The target is an isochorismatase-like domain-containing protein from Veillonellaceae.

Target sequence: MPQAYLLFNMQRHILSSRTDAPSLLQTIEKAIVAEKRNPTIATDLFFIHHIPQYIASSEADTLYQTTYGIHPSLLPYSLLSSTIYTGTVGCPDLLVEMKEYSRIICMGLFLDTHILMNSLALKTQFPQKEICILDKGCASTVPQIQKPTYEILSACHITIFSTTSST

Starting minibinder: MRDVRRFFDPDFIREIKDAFRDALGGDEELAEEIAELLLKQQKFRILRARREGRYRGSSPRPFYPLIRAEVRKRVREYRRPAAYV

Predicted starting complex, target first:
């Protein structure tokens, strides 16, 4: 059963200012590593990064390494992954790239923006796929929006997934 | 690494670990972890190809050149993570 992890905006510049970054990174890394213990499925990883579309190529190398790039704690897992870039909150490329997966698990930043918009777009395009959110693997733009966002997602048949149960 | 060791030749597993170790600055433990996860991904792609009739054999060896190419691509991208257009 093909499965994908979508890691939204796990980028240096976003995480460097967040007090919840260590906990978020730990949850995500544990989910990636826990995959090796599942004997029945393998999971492909995708980093989904929101960056300005029009950065000149000579500046992109510097900015990516210092600002927009994968957080150092997760950088080695890019060896297991592809990176998809978007210049907006929605990422239309996901509708193409996710076609082969039956289960998609979203995590990262932010539950109420990138994750909300893209998980709903995926559910709209692929109503038969299991679209999930990794509990405790997401952060909201502000704490008080988290519960309402989960309620919206559940009402739209997005599953809240927990690694404390069987994977 | 048990399921991977039962599926791939030990020398090939070592080859993939070595490529990742070099990319990861000599970190043996992380390289082993990443290699195990990568090779698990490749095992299931081979099993799916077999289930779907695209591969009739049982050995993973015909796929070794493809896996090497994928690893080289991933290492190249890791060393130049600035994807900007």
């Amino acid at each position: 059963m093909p499965q994908a992890y979508l890691l939204f905006n796990m980028q240096r510049h976003i995480l460097s200012s967040r007090t919840d970054a260590p906990s978020l990174l730990q949850t995500i890394e544990k989910a990636i590593v826990a995959e090796k213990r599942n004997p029945t499925i393998a999971t492909d990883l995708f980093f989904i990064h929101h960056i300005p579309q029009y950065i000149a190529s000579s500046e992109a190398d510097t900015l990516y390494q210092t600002t927009y790039g994968i957080h150092p704690s997760l950088l080695p897992y890019s060896l297991l992954s592809s990176t998809i870039y978007t210049g907006t909150v929605g990422c239309p490329d996901l509708l193409v790239e996710m076609k082969e997966y039956s289960r998609i698990i979203c995590m990262g930043l932010f539950l109420d923006t990138h994750i909300l918009m893209n998980s709903l777009a995926l559910k709209t395009q692929f109503p038969q796929k299991e679209i999930c959110i990794l509990d405790k693997g997401c952060a909201s733009t502000v704490p008080q929006i988290q519960k309402p966002t989960y309620e919206i997602l559940s009402a739209c048949h997005i599953t809240i997934f927990s690694t404390t149960s069987s994977t | 690494m048990r399921d991977v060791r039962r599926f791939f030749d030990p020398d090939f597993i070592r080859e993939i670990k070595d490529a990742f170790r070099d990319a990861l600055g000599g970190d043996e433990e992380l390289a082993e972890e990443i290699a195990e996860l990568l090779l698990k991904q490749q095992k299931f792609r081979i099993l799916r190809a077999r289930r779907e009739g695209r591969y009739r054999g049982s050995s993973p060896r015909p796929f070794y050149p493809l896996i090497r190419a994928e690893v080289r691509k991933r290492v190249r991208e890791y060393r130049r993570p600035a994807a900007y257009v």

All structures and binding effects described here come from computation rather than measurement.

The first round makes the change V85I in the binder's terminal loop, where the valine only grazes target Ile55. Predicted binding is about the same, and the starting design remains the current lead. The isoleucine finds no lasting partner, and a salt bridge between binder Lys40 and target Glu35 disappears at no apparent cost.

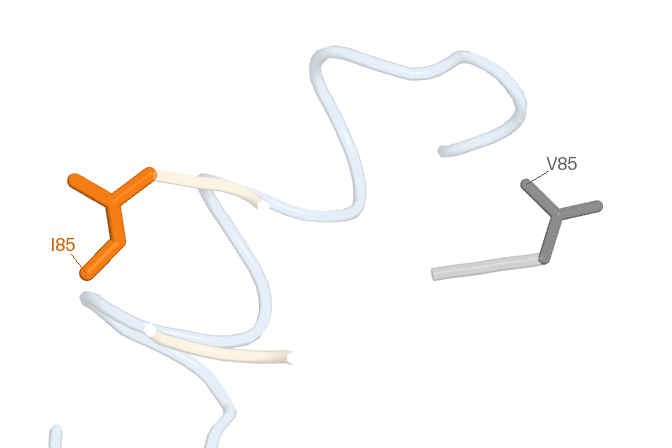
V85I, with the old binder overlaid on the new pose, the old side chain gray and the new one orange; target residues, otherwise blue, are too distant to appear. Here and below, any dashes link polar atoms that lie close in one sampled model; a bond that most other predictions lack is treated as absent in the text.

Next comes F44E in binder helix 3, where the phenylalanine rests against target Thr40, Ile41 and Ala42. The variant is predicted to bind worse and is set aside. Glutamate keeps only Ala42, and the salt bridges from binder Lys40 and Arg45 to target Glu35 and Asp44 are lost. A carboxylate is probably a poor cover for this largely nonpolar patch.

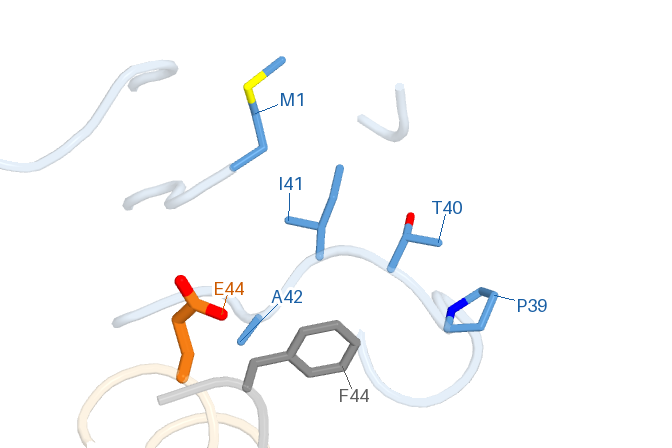
F44E with target Met1, Pro39, Thr40, Ile41 and Ala42.

L38F enlarges a helix 3 leucine that lies at the edge of contact with target Leu79 and Leu80. Predicted binding is stronger, and this becomes the current lead. The phenylalanine touches those leucines just as lightly, while binder Tyr84 picks up target Ile55 and Tyr64 and binder Lys40 loses its salt bridge. The ring may fill space beside the interface better, but the contacts do not establish why it helps.

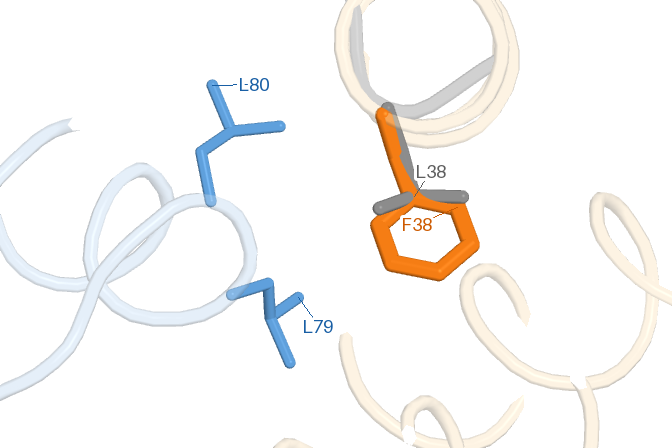
L38F beside target Leu79 and Leu80.

With Phe38 in place, R48K alters a helix 3 arginine that leans on target Pro2 and pairs with target Glu100. Predicted affinity hardly moves, so the arginine stays. Lysine gives up Pro2 but preserves the salt bridge, suggesting that either positive side chain will serve.

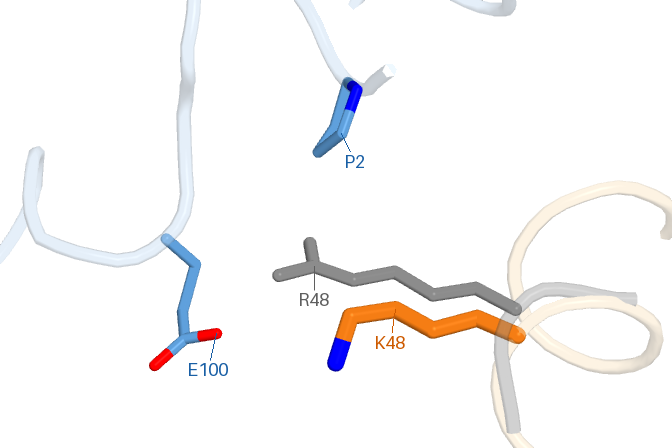
R48K with target Pro2 and Glu100.

In binder helix 4, K73Y replaces a lysine that has no consistent contact with the target. There is no clear predicted gain or loss, and the current lead stands. The tyrosine does not engage the target either. Binder Tyr84 lets go of target Ile51, Ile55 and Tyr64, which argues that this packing contributes little.

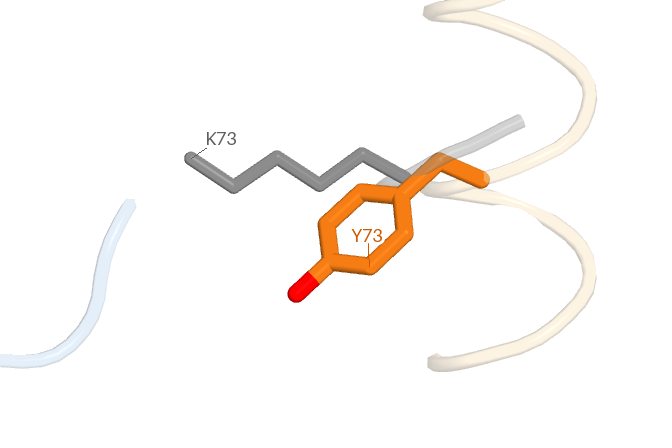
K73Y, with no target residue near enough to show.

R45H takes us back to helix 3, where the arginine forms a salt bridge with Asp44 on a target strand. The variant is predicted to bind about equally well and is not kept. Histidine hydrogen-bonds to the same aspartate, so one polar interaction seems to substitute for another.

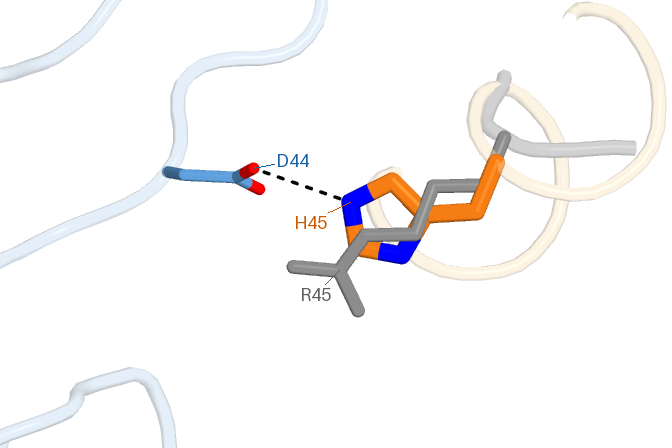
R45H and target Asp44.

The next round tries K40T. This helix 3 lysine hydrogen-bonds to the backbone of target Glu35, Asn38 and Ile41 and lies against target Ala42. Predicted binding is far weaker, and the lysine is retained. Threonine makes no stable contact, and binder Glu33 and Glu36 come away from target Val33 and Lys36. The likely explanation is reach: lysine can place its ammonium group among the backbone carbonyls where the target helix ends, and threonine is much too short.

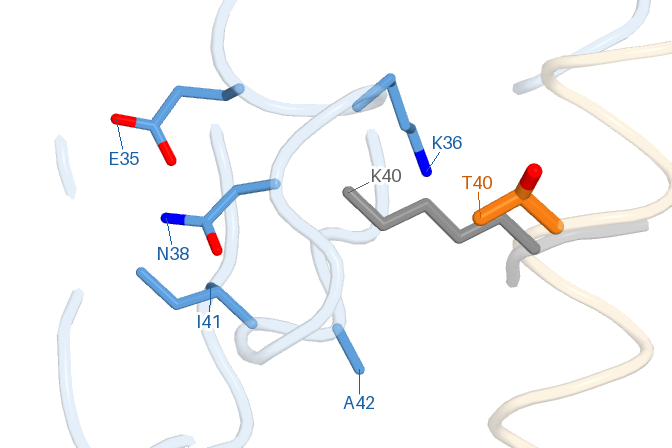
K40T with target Glu35, Lys36, Asn38, Ile41 and Ala42.

A turn earlier in the same helix, E36Q neutralizes a glutamate that sits against target Lys36. Predicted affinity is essentially unchanged, as is the current lead. Glutamine does not hold that contact, so it appears dispensable.

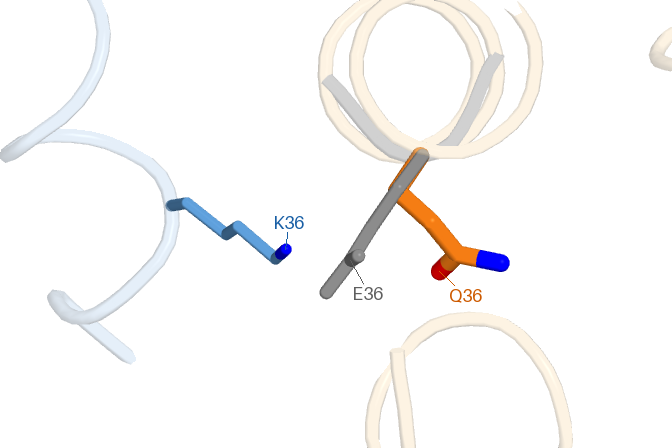
E36Q next to target Lys36.

R79N shortens an arginine in binder helix 4 that just brushes target Gln65. Predicted binding stays level, and the change is not carried forward. Asparagine has no persistent contact, and presumably there is little here to lose.

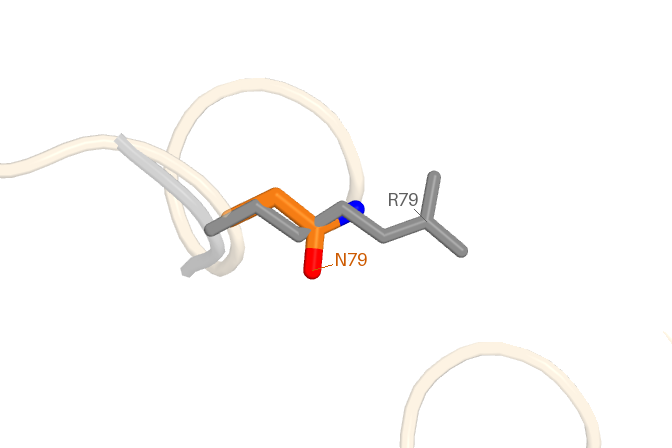
R79N, with no target residue within drawing distance.

In binder helix 2, L24R replaces a leucine nestled against target Pro76 and Leu79. The result is a large predicted loss, so the leucine stays. Arginine still meets Pro76 but loses Leu79, and binder Glu33 and Glu36 again slip off target Val33 and Lys36. A charge on this hydrophobic surface probably spoils the local fit and disturbs the seating of helix 3.

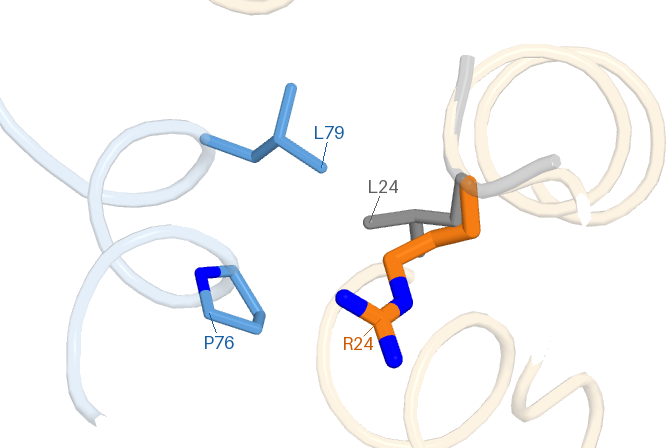
L24R with target Pro76 and Leu79.

P81Q changes a proline in binder helix 4 that contacts target Gln65. Predicted affinity is higher, and the current lead now carries L38F/P81Q. Glutamine keeps Gln65, adds target Leu75 and hydrogen-bonds through its backbone to target Arg12. Binder Tyr84 leaves target Ile51 and Ile55 for Gln65 and its own backbone bond to Arg12, while binder Glu33 gains a salt bridge with target Lys36. Removing the proline may let the helix end settle into a better position, so the benefit could owe as much to the backbone as to the new side chain.

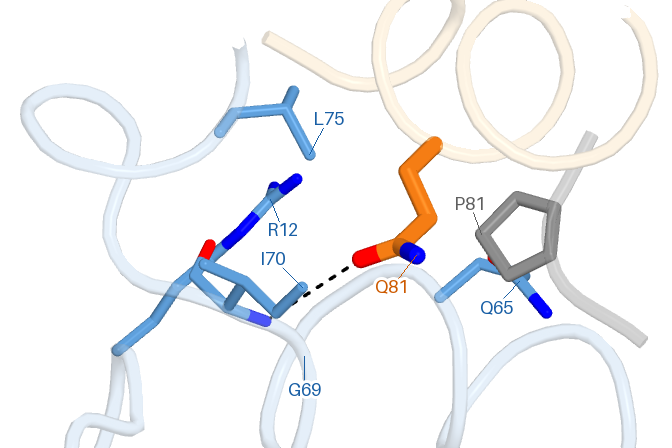
P81Q, with the old binder overlaid on the new pose, among target Arg12, Gln65, Gly69, Ile70 and Leu75.

On that background, Q41F replaces a helix 3 glutamine that hydrogen-bonds to the backbone of target Thr43 and Leu80 and also rests on Leu80. This is predicted to bind worse, and the glutamine is kept. The ring lies against target Ala42, Thr43, Asp44 and Tyr101, but that packing apparently cannot repay the loss of the amide's hydrogen bonds.

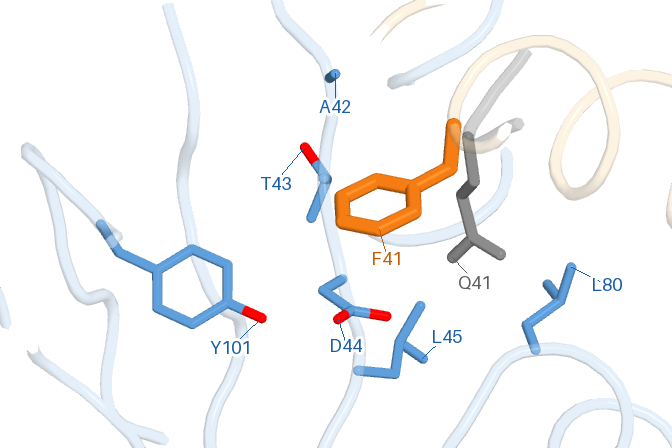
Q41F with target Ala42, Thr43, Asp44, Leu45, Leu80 and Tyr101.

V75I adds a carbon to a helix 4 valine in glancing contact with target Leu79. It makes no appreciable difference to predicted binding, and the current lead holds. Isoleucine remains just as peripheral, so the extra bulk seems to go unused.

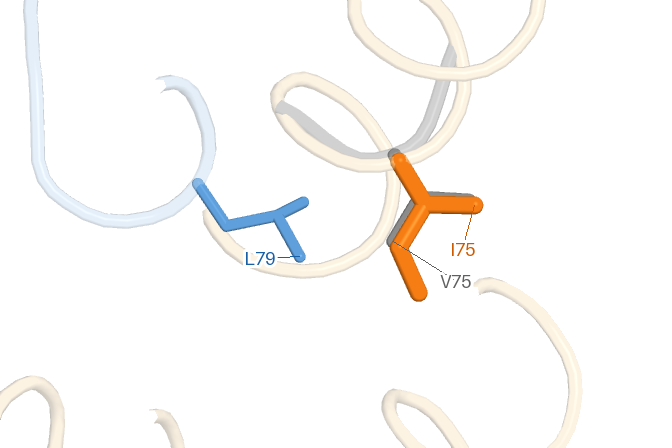
V75I near target Leu79.

Q41Y returns to the binder glutamine that bridges the backbone of target Thr43 and Leu80. Predicted affinity is lower, and the change is dropped. Tyrosine contacts target Ala42, Thr43 and Asp44 and hydrogen-bonds to Asp44, which loses its salt bridge with binder Arg45. Both aromatic replacements forfeit the backbone bonds, which suggests that the site favors glutamine's particular geometry.

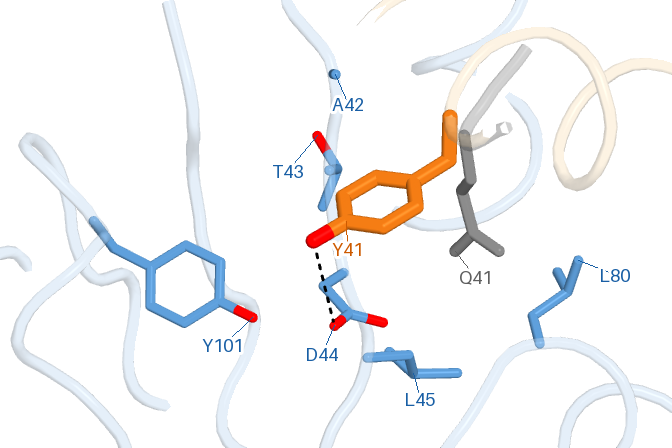
Q41Y with target Ala42, Thr43, Asp44, Leu45, Leu80 and Tyr101.

F38D puts aspartate in place of the binder phenylalanine that skims target Leu79 and Leu80. Predicted binding is weaker, so Phe38 remains. Aspartate retains only a faint contact with Leu80. With phenylalanine ahead of both leucine and aspartate, this position seems to reward hydrophobic bulk, perhaps because it supports the neighboring interface residues.

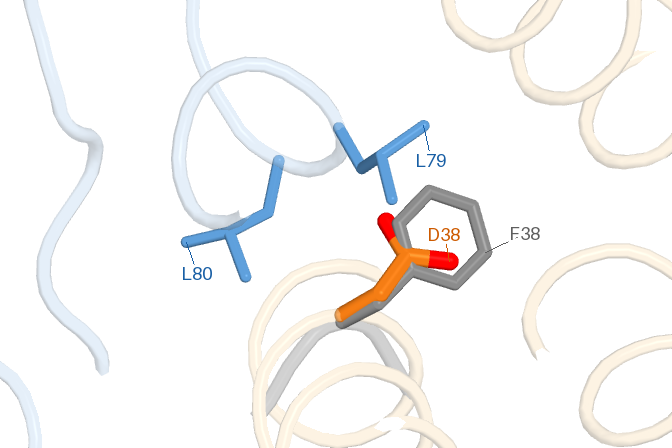
F38D beside target Leu79 and Leu80.

The best design overall is L38F/P81Q, which is predicted to bind far better than the start and has a confidently modelled interface.

Final sequence: MRDVRRFFDPDFIREIKDAFRDALGGDEELAEEIAELFLKQQKFRILRARREGRYRGSSPRPFYPLIRAEVRKRVREYRRQAAYV

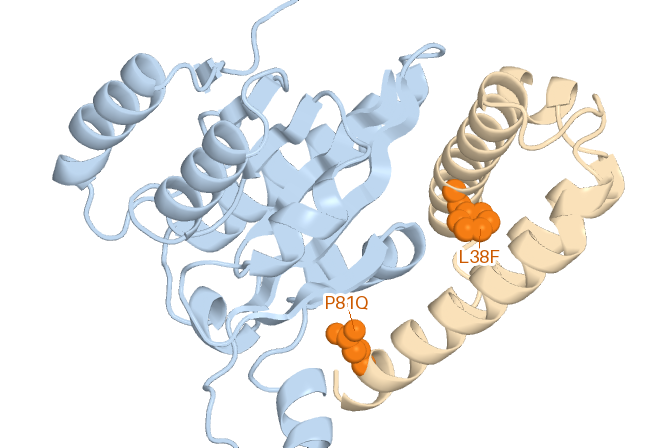
The whole final complex, with the target pale blue, the binder pale orange and the side chains that differ from the start as orange spheres.

The predictions favor a binder that covers the target's hydrophobic stretch from Leu75 to Leu80 with nonpolar side chains, here binder Phe20, Leu24, Leu30, Ile34, Leu37 and Tyr78, with a bulky Phe38 alongside. Binder Phe44 covers a second patch at target Thr40 and Ala42. The key polar contacts appear to be those to the target's backbone, which call for a long donor at binder Lys40 and an amide at binder Gln41. At binder position 81, glutamine is preferred to proline, with the nearby backbone engaging target Arg12.

There is more latitude at binder positions 45 and 48, where the tested replacements keep a polar link to target Asp44 and Glu100, and the changes at binder positions 36, 73, 75, 79 and 85 matter little. What the predictions advise against is charge at the binder's hydrophobic positions 24, 38 and 44, a short side chain at 40, and an aromatic ring at 41.